The target is a thioredoxin family protein from an unclassified Microbulbifer.

Target sequence: MEGGEQPAEMAYDWHRYDKALLTEALDNGRPVFIDYTAAWCITCQVNKKLVLDTPSVQALFKKNNVLLIRADWTRYNPEITQALQNLGRNSVPVYAWYPAGEKKPELLPPLLQESLIAALFSKHLTVNSEDG

Starting nanobody, numbered sequentially along the chain: QVQLQESGGGLVQAGGSLRLSCAASGTIYRILVGGWYRQAPGKERELVAGIYTKRGPAYADSVKGRFTISRDNAKNTVYLQMNSLKPEDTAVYYCAVTVTESVSSPDYGEYWGQGTQVTVSS

This is the structural model for those sequences.
């Protein structure tokens, strides 16, 4: 019976911005991807709909145990403004990637595509496969 | 300040074609993203197509293979060629751009057109 009630679709498990959640994940060495976004941001919405929220990209994030945080800056929320400023930014989109075991993020380009996301897990996720 | 001027909308029979144009003028160092949204009555606004500076274009699944987005950087103009139109494509189409106004800042300006009606009759 597949007609059971489903609270939220598990494939798109974005958390709202929560500094305590982020800190806990980083302390545990979990990879984190933060999507700093706003409803008025066309680039953000293009990236979201055509890249970040697609089944293929979501599967990559799930396969690699990535904590997904979507920081909604539509109304210039002060906590998110401060987080952006700590990254040297005062606009969106900003994509902050924390590889496993890292507490300093890599900032991705504002123009996303699936291959860019896939590359996070094959070449830029950690060290080379030989781990030197 | 940046202003967008849209043109090319109208009424067309199913199977027909239209070409939308969106010309950006004003204080523009560089257009990072140009794109088109659409909103049908009673529906949420959805992204139709986006075109990036250094990447190929991106499309919503519902329009892939039928619509082509392109840009003319010398004219700061974004185009949407719409072929094989269906009644479900009926909507107000909005152009939007993300621009940089300065070389030295990562900040972006976001601008929207006023919309142009596309009506596809069956």
């Amino acid at each position: 019976m597949e007609g059971g009630e489903q609270p939220a679709e598990m494939a798109y498990d974005w958390h709202r911005y929560d500094k305590a959640l982020l800190t806990e994940a980083l302390d545990n060495g979990r990879p984190v991807f933060i999507d700093y976004t706003a409803a008025w941001c066309i680039t953000c919405q293009v990236n979201k709909k055509l890249v970040l929220d697609t089944p293929s990209v979501q599967a990559l994030f799930k396969k690699n145990n990535v904590l997904l945080i979507r920081a909604d800056w539509t109304r210039y929320n002060p906590e998110i403004t401060q987080a952006l400023q700590n990254l040297g930014r005062n606009s969106v989109p900003v994509y902050a990637w924390y590889p496993a075991g890292e507490k300093k993020p890599e900032l991705l380009p504002p123009l996303l595509q699936e291959s860019l996301i896939a590359a996070l897990f094959s070449k830029h996720l950690t060290v080379n496969s030989e781990d030197g | 300040q940046v202003q967008l001027q849209e043109s090319g909308g109208g009424l067309v029979q199913a199977g027909g074609s239209l070409r939308l144009s969106c010309a950006a003028s004003g204080t523009i160092y560089r257009i990072l993203v140009g794109g088109w949204y659409r909103q049908a009555p009673g529906k949420e606004r959805e992204l139709v197509a986006g075109i990036y500076t250094k990447r190929g274009p991106a499309y919503a699944d519902s329009v892939k293979g039928r619509f082509t987005i392109s840009r003319d950087n010398a004219k700061n103009t974004v185009y949407l060629q719409m072929n094989s139109l269906k009644p479900e494509d009926t909507a107000v189409y909005y152009c939007a751009v993300t621009v940089t106004e300065s070389v030295s800042s990562p900040d972006y300006g976001e601008y929207w057109g006023q919309g142009t009606q596309v009506t596809v009759s069956s």

The structures and effects described here are model-based predictions, and none has been tested by experiment.

## Step 1: Y59->Q and Y108->W

Two edits are made to the binder, Y59->Q in CDR2 and Y108->W in CDR3, and the predicted outcome for binding is a decline. In the starting design, Y59 has no stable contact with the target, while Y108 rests against the target's loop residue P110. Aromatic rings pair well with proline, but the larger tryptophan may not fit the same space. The variant has no reliably modelled pose, and the loss cannot be assigned to either edit. The starting design remains the current lead.

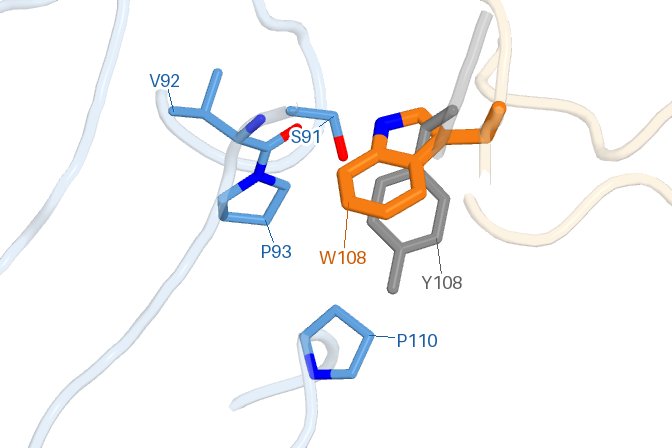
Y108->W near target S91, V92, P93 and P110, with the variant laid onto the earlier pose; the old side chain is gray, the new one orange and the target's residues blue. In every panel, a dashed line is a polar contact in that particular model; only those that persist from model to model count as bonds in the text.

## Step 2: A58->S and A96->I

What A58->S and A96->I do together is reduce predicted binding. Both alanines touch hydrophobic residues on a target helix: A58 in CDR2 meets L50, and A96 in CDR3 meets I42. Serine brings a hydroxyl to a nonpolar contact, and isoleucine adds branched bulk where a methyl group already reaches the target. Either could be unfavorable, but the variant cannot be placed with confidence, so the cause stays open. Both edits are dropped.

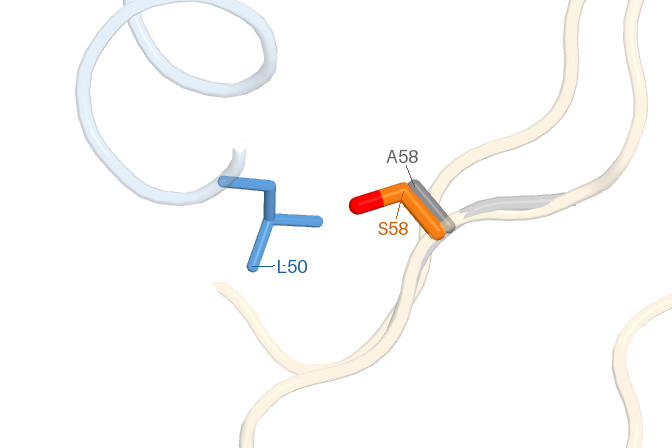
A58->S beside target L50, with the variant laid onto the earlier pose.

## Step 3: V33->L and Y59->W

With V33->L and Y59->W introduced, the computed affinity for the target falls. V33 in CDR1 lies against the target's helical T43, and leucine's extra length could crowd that contact. Y59 has no lasting partner on the target, so any cost of replacing it might be indirect. No dependable pose emerges to test these ideas, and the current lead is unchanged.

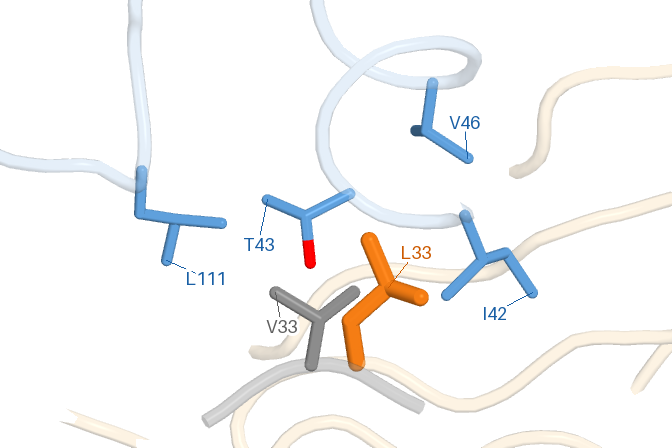
V33->L with target I42, T43, V46 and L111.

## Step 4: R55->V and T98->I

The variant carrying R55->V and T98->I is predicted to bind less avidly than the current lead. R55 in CDR2 only grazes the target's Q113, whereas T98 in CDR3 forms a hydrogen bond with the target's T43. Isoleucine keeps threonine's branched shape but has no hydroxyl to make that bond. This is a plausible cost, although the pose is uncertain and the removal of arginine may also matter. Neither edit is kept.

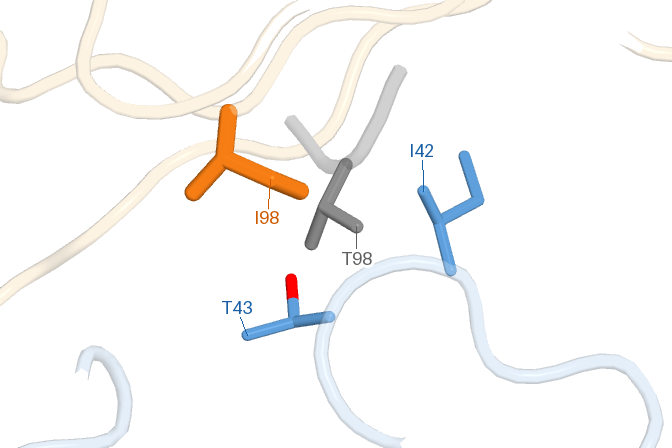
T98->I beside target I42 and T43.

## Step 5: T98->H

When introduced into this binder, T98->H has little effect on predicted binding. Histidine preserves the hydrogen bond to the target's T43 and also packs against that residue. However, the binder shifts on the target, and its Y108 loses contact with P110, so the gain and loss may cancel. Together with step 4, this suggests that hydrogen bonding matters more than exact shape at position 98. The current lead retains threonine.

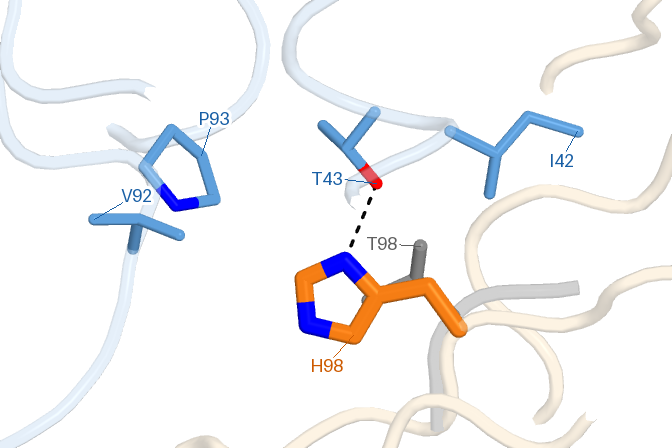
T98->H with target I42, T43, V92 and P93.

## Step 6: A58->F

A single edit is made in CDR2, A58->F, and the predicted outcome is an improvement in binding. Alanine reaches only the target's L50, but phenylalanine spreads across Q45, V46, K49 and L50, neighbors on one face of the helix. The binder's Y52 also gains a contact with L50.

Glutamine and lysine have polar tips, yet their carbon stems can join valine and leucine in a nonpolar bed for an aromatic ring. Covering that surface probably explains the gain, and it agrees with the poor result for the pair that put a small, polar serine here. This variant becomes the current lead.

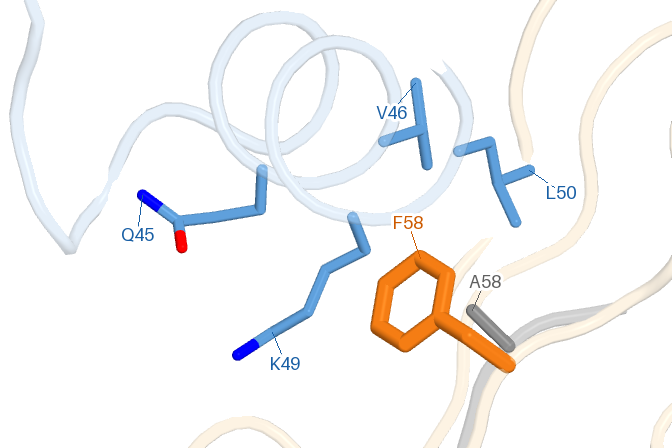
A58->F against target Q45, V46, K49 and L50, with the old binder laid onto the new pose.

## Step 7: P57->E

What P57->E does is boost predicted binding. Proline and glutamate alike merely brush the target's L50, so the local contacts do not explain the result. The differences appear elsewhere: the binder's framework Y37 now packs against the target's W40, and its Y108 reaches L111. Removing proline's backbone constraint next to F58 may let the binder settle differently. The edit is carried forward.

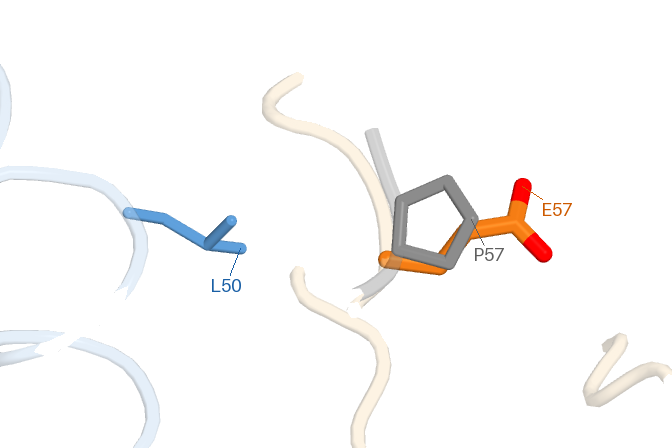
P57->E near target L50.

## Step 8: G35->D

With G35->D introduced, the computed affinity falls sharply. G35 in CDR1 sits just within reach of the target's I42, and the aspartate variant has no trustworthy pose. Glycine probably leaves room for the target's isoleucine to nestle against the binder. Aspartate would take up that room and bury a charge against a hydrocarbon side chain, giving up its water without gaining a polar partner. Glycine stays.

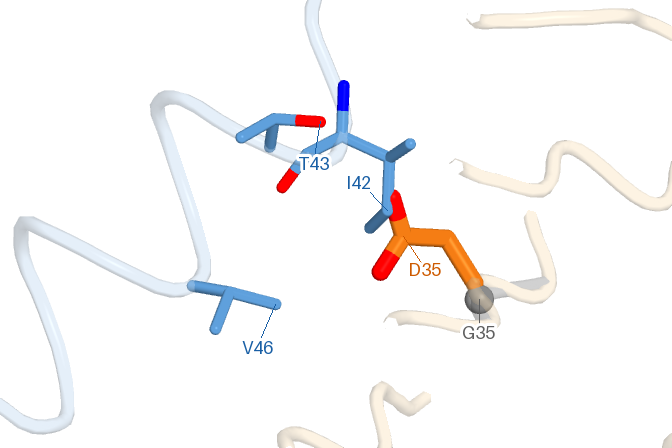
G35->D near target I42, T43 and V46, with the variant laid onto the earlier pose.

## Step 9: P106->E and E110->Q

The variant with P106->E and E110->Q, both in CDR3, is expected to bind more avidly than the current lead. Position 106 has no persistent target contact before or after the edit. The binder's E110 hydrogen-bonds to the backbone of the target's T43, whereas Q110 bonds to the backbone of W40 and I42 and packs against I42. The binder's V33 also gains a contact with T43.

Glutamine's amide can both donate and accept hydrogen bonds, and it is easier to bury than a carboxylate. That should suit this junction of loop and helix, where backbone groups lie beside hydrophobic side chains. The contacts point toward Q110, but neither edit is tried alone, and both enter the current lead.

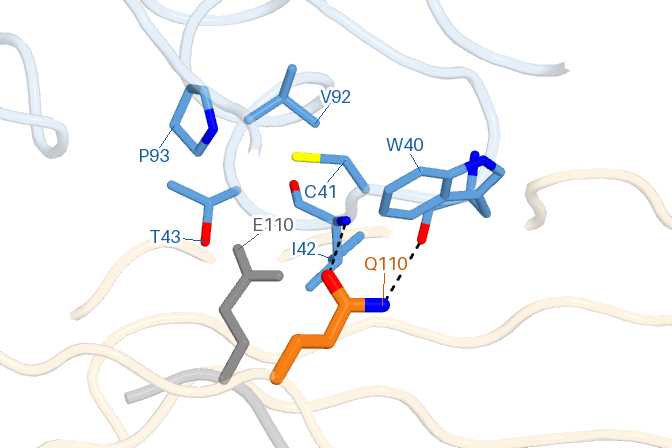
E110->Q with target W40, C41, I42, T43, V92 and P93.

## Step 10: Y52->V and G56->R

When introduced together into CDR2, Y52->V and G56->R improve predicted binding. Y52 packs against the target's V46 and L111 and hydrogen-bonds to the backbone of L112. Valine keeps the hydrophobic contacts but cannot make the bond. Position 56, which as glycine scarcely reaches the target's L50, now supplies an arginine that bonds to the L112 backbone instead. The neighboring R55 loses its hydrogen bond and packing with the target's Q113.

The pair appears to divide tyrosine's work, with a compact residue for the nonpolar patch and a long, flexible donor for the loop backbone. The gain belongs to the two edits jointly, and both are retained.

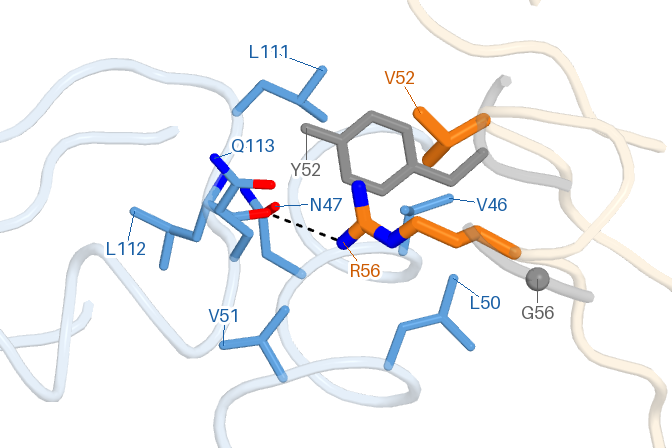
Y52->V and G56->R with target V46, N47, L50, V51, L111, L112 and Q113.

## Step 11: V33->Y

The edit V33->Y is made in CDR1, and the predicted outcome is a steep decline in binding. In the current lead, V33 fits against the target's I42, T43 and V46. Tyrosine keeps T43 and V46 and extends to L111, but gives up I42. The binder's V52 loses L111, and its R56 leaves the L112 backbone to pack against L50 and bond to that residue's backbone. A salt bridge also appears between the binder's E44 and the target's R75.

The ring seems too large for this site, displacing interactions that the new contacts do not make up for. Valine is kept.

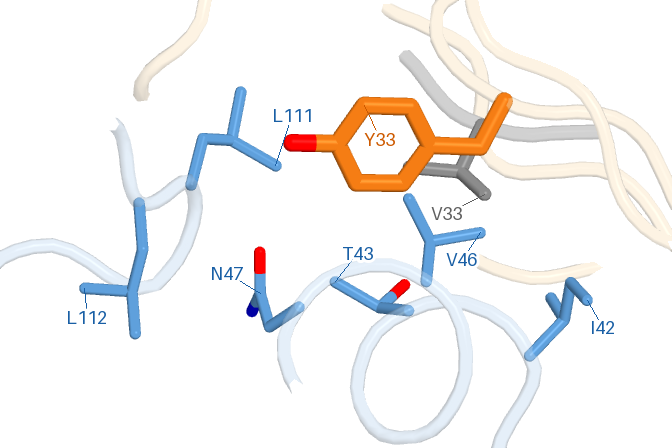
V33->Y with target I42, T43, V46, N47, L111 and L112.

## Step 12: V33->A and G35->D

What V33->A and G35->D do together is greatly reduce predicted binding. Alanine would offer less surface than valine to the target's I42, T43 and V46, and aspartate again brings a charge close to I42. No convincing pose is found. Since G35->D alone causes a large loss in step 8, this result says little about alanine itself, beyond its failure to rescue the aspartate. Both edits are discarded.

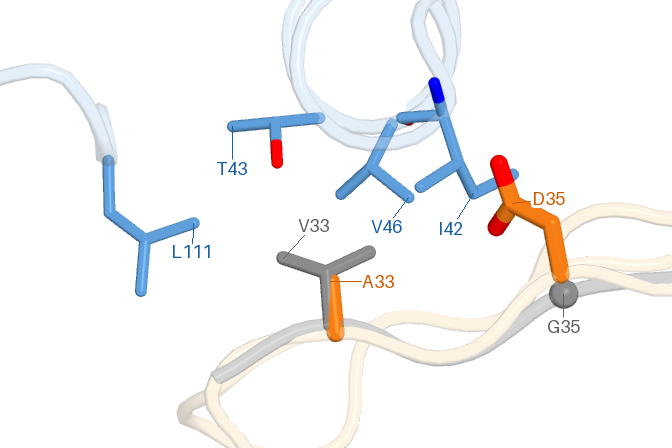
V33->A and G35->D near target I42, T43, V46 and L111, with the variant laid onto the earlier pose.

## Step 13: G35->V

With G35->V introduced, the modelled affinity falls. Valine turns glycine's glancing contact with the target's I42 into real packing, while the binder's W112 gains I42 and its R56 gains L50. Yet the binder's Y37 loses both its hydrogen bond to the A39 backbone and its contact with W40, and V52 comes away from V46.

Valine is chemically a better match for isoleucine than aspartate is, and the penalty is milder. That both lose suggests that the space glycine leaves is itself useful in seating the target. The current lead stands.

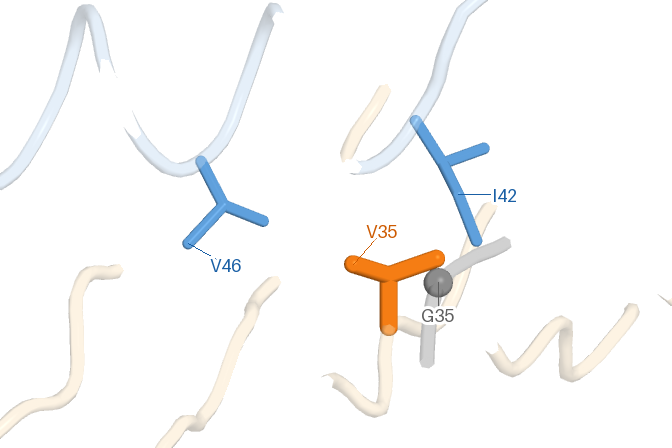
G35->V beside target I42 and V46.

## Step 14: G50->S

The G50->S variant is predicted to bind less avidly than the current lead. G50 in CDR2 lies at the edge of contact with the target's I42 and V46. Serine packs against I42, as the binder's framework L47 now does too, but F58 loses Q45 and V46. Even a small side chain here may wedge the helix away from the phenylalanine, and the hydroxyl gains no hydrogen bond to the target in return. The edit is not adopted.

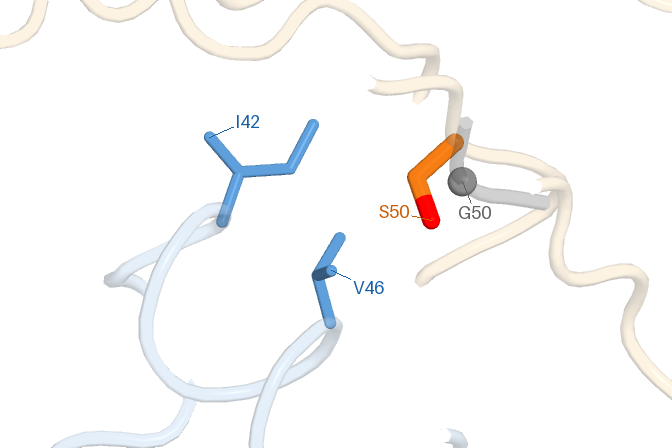
G50->S beside target I42 and V46.

## Step 15: V33->M and E57->K

When introduced into this binder, V33->M and E57->K impair predicted binding. Methionine, like tyrosine in step 11, touches the target's T43, V46 and L111 but loses I42. Lysine at position 57 only skims L50, as glutamate does. The repeated loss of I42 suggests that longer side chains overshoot the site at position 33, although the charge reversal at 57 may contribute. Neither edit is carried forward.

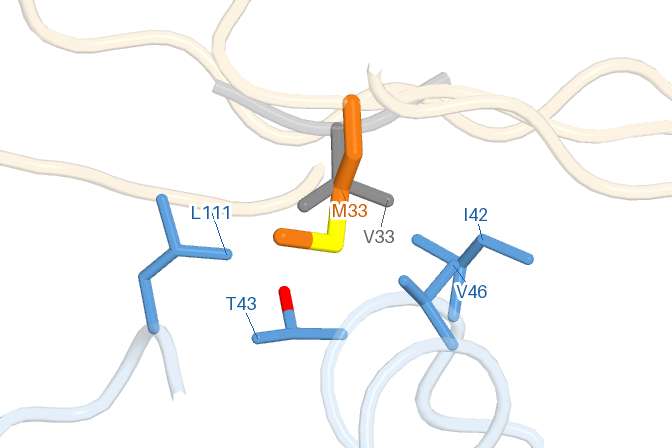
V33->M with target I42, T43, V46 and L111.

## What the target wants

The best design is the lead established in step 10, carrying Y52->V, G56->R, P57->E, A58->F, P106->E and E110->Q. It is predicted to bind far better than the starting nanobody, and its interface is modelled with confidence.

Final sequence: QVQLQESGGGLVQAGGSLRLSCAASGTIYRILVGGWYRQAPGKERELVAGIVTKRREFYADSVKGRFTISRDNAKNTVYLQMNSLKPEDTAVYYCAVTVTESVSSEDYGQYWGQGTQVTVSS

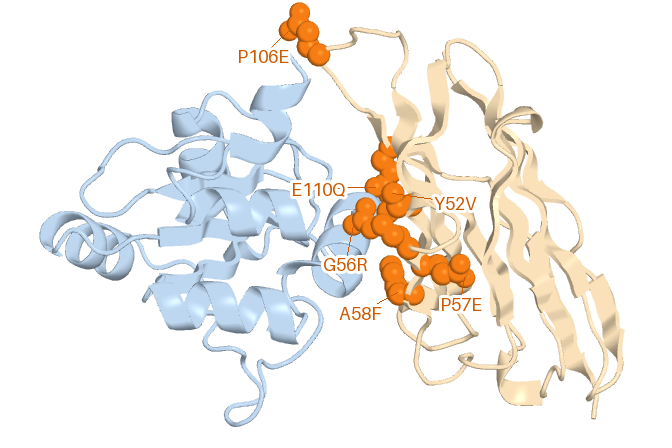
The whole final complex, with the target pale blue, the binder pale orange and the side chains that differ from the start as orange spheres.

The predictions favor a close, largely nonpolar fit along the target helix from I42 to L50. On the binder, this means an aromatic ring at 58 spanning the target's Q45, V46, K49 and L50, a compact valine at 33 against I42, T43 and V46, and another at 52 bridging V46 and L111. The binder's A96 meets I42, and its Y108 rests on P110. The framework contributes too, with Y37 against the target's W40 and I42, W112 against W40, and L47 against Q45.

Around this core, the favored polar groups mostly address the target's backbone: the binder's Y37 bonds to A39, Q110 to W40 and I42, and R56, paired with valine at 52, to L112. Position 98 appears to need a hydrogen-bonding side chain for the target's T43, with threonine and histidine about equal. The glutamates at 57 and 106 accompany gains but make no firm target contact.

The predictions argue against long or bulky residues at binder position 33, against filling the spaces left by G35 and G50, and especially against a negative charge at 35, next to the target's I42. On this surface, an added contact appears to help only when the surrounding ones can stay seated.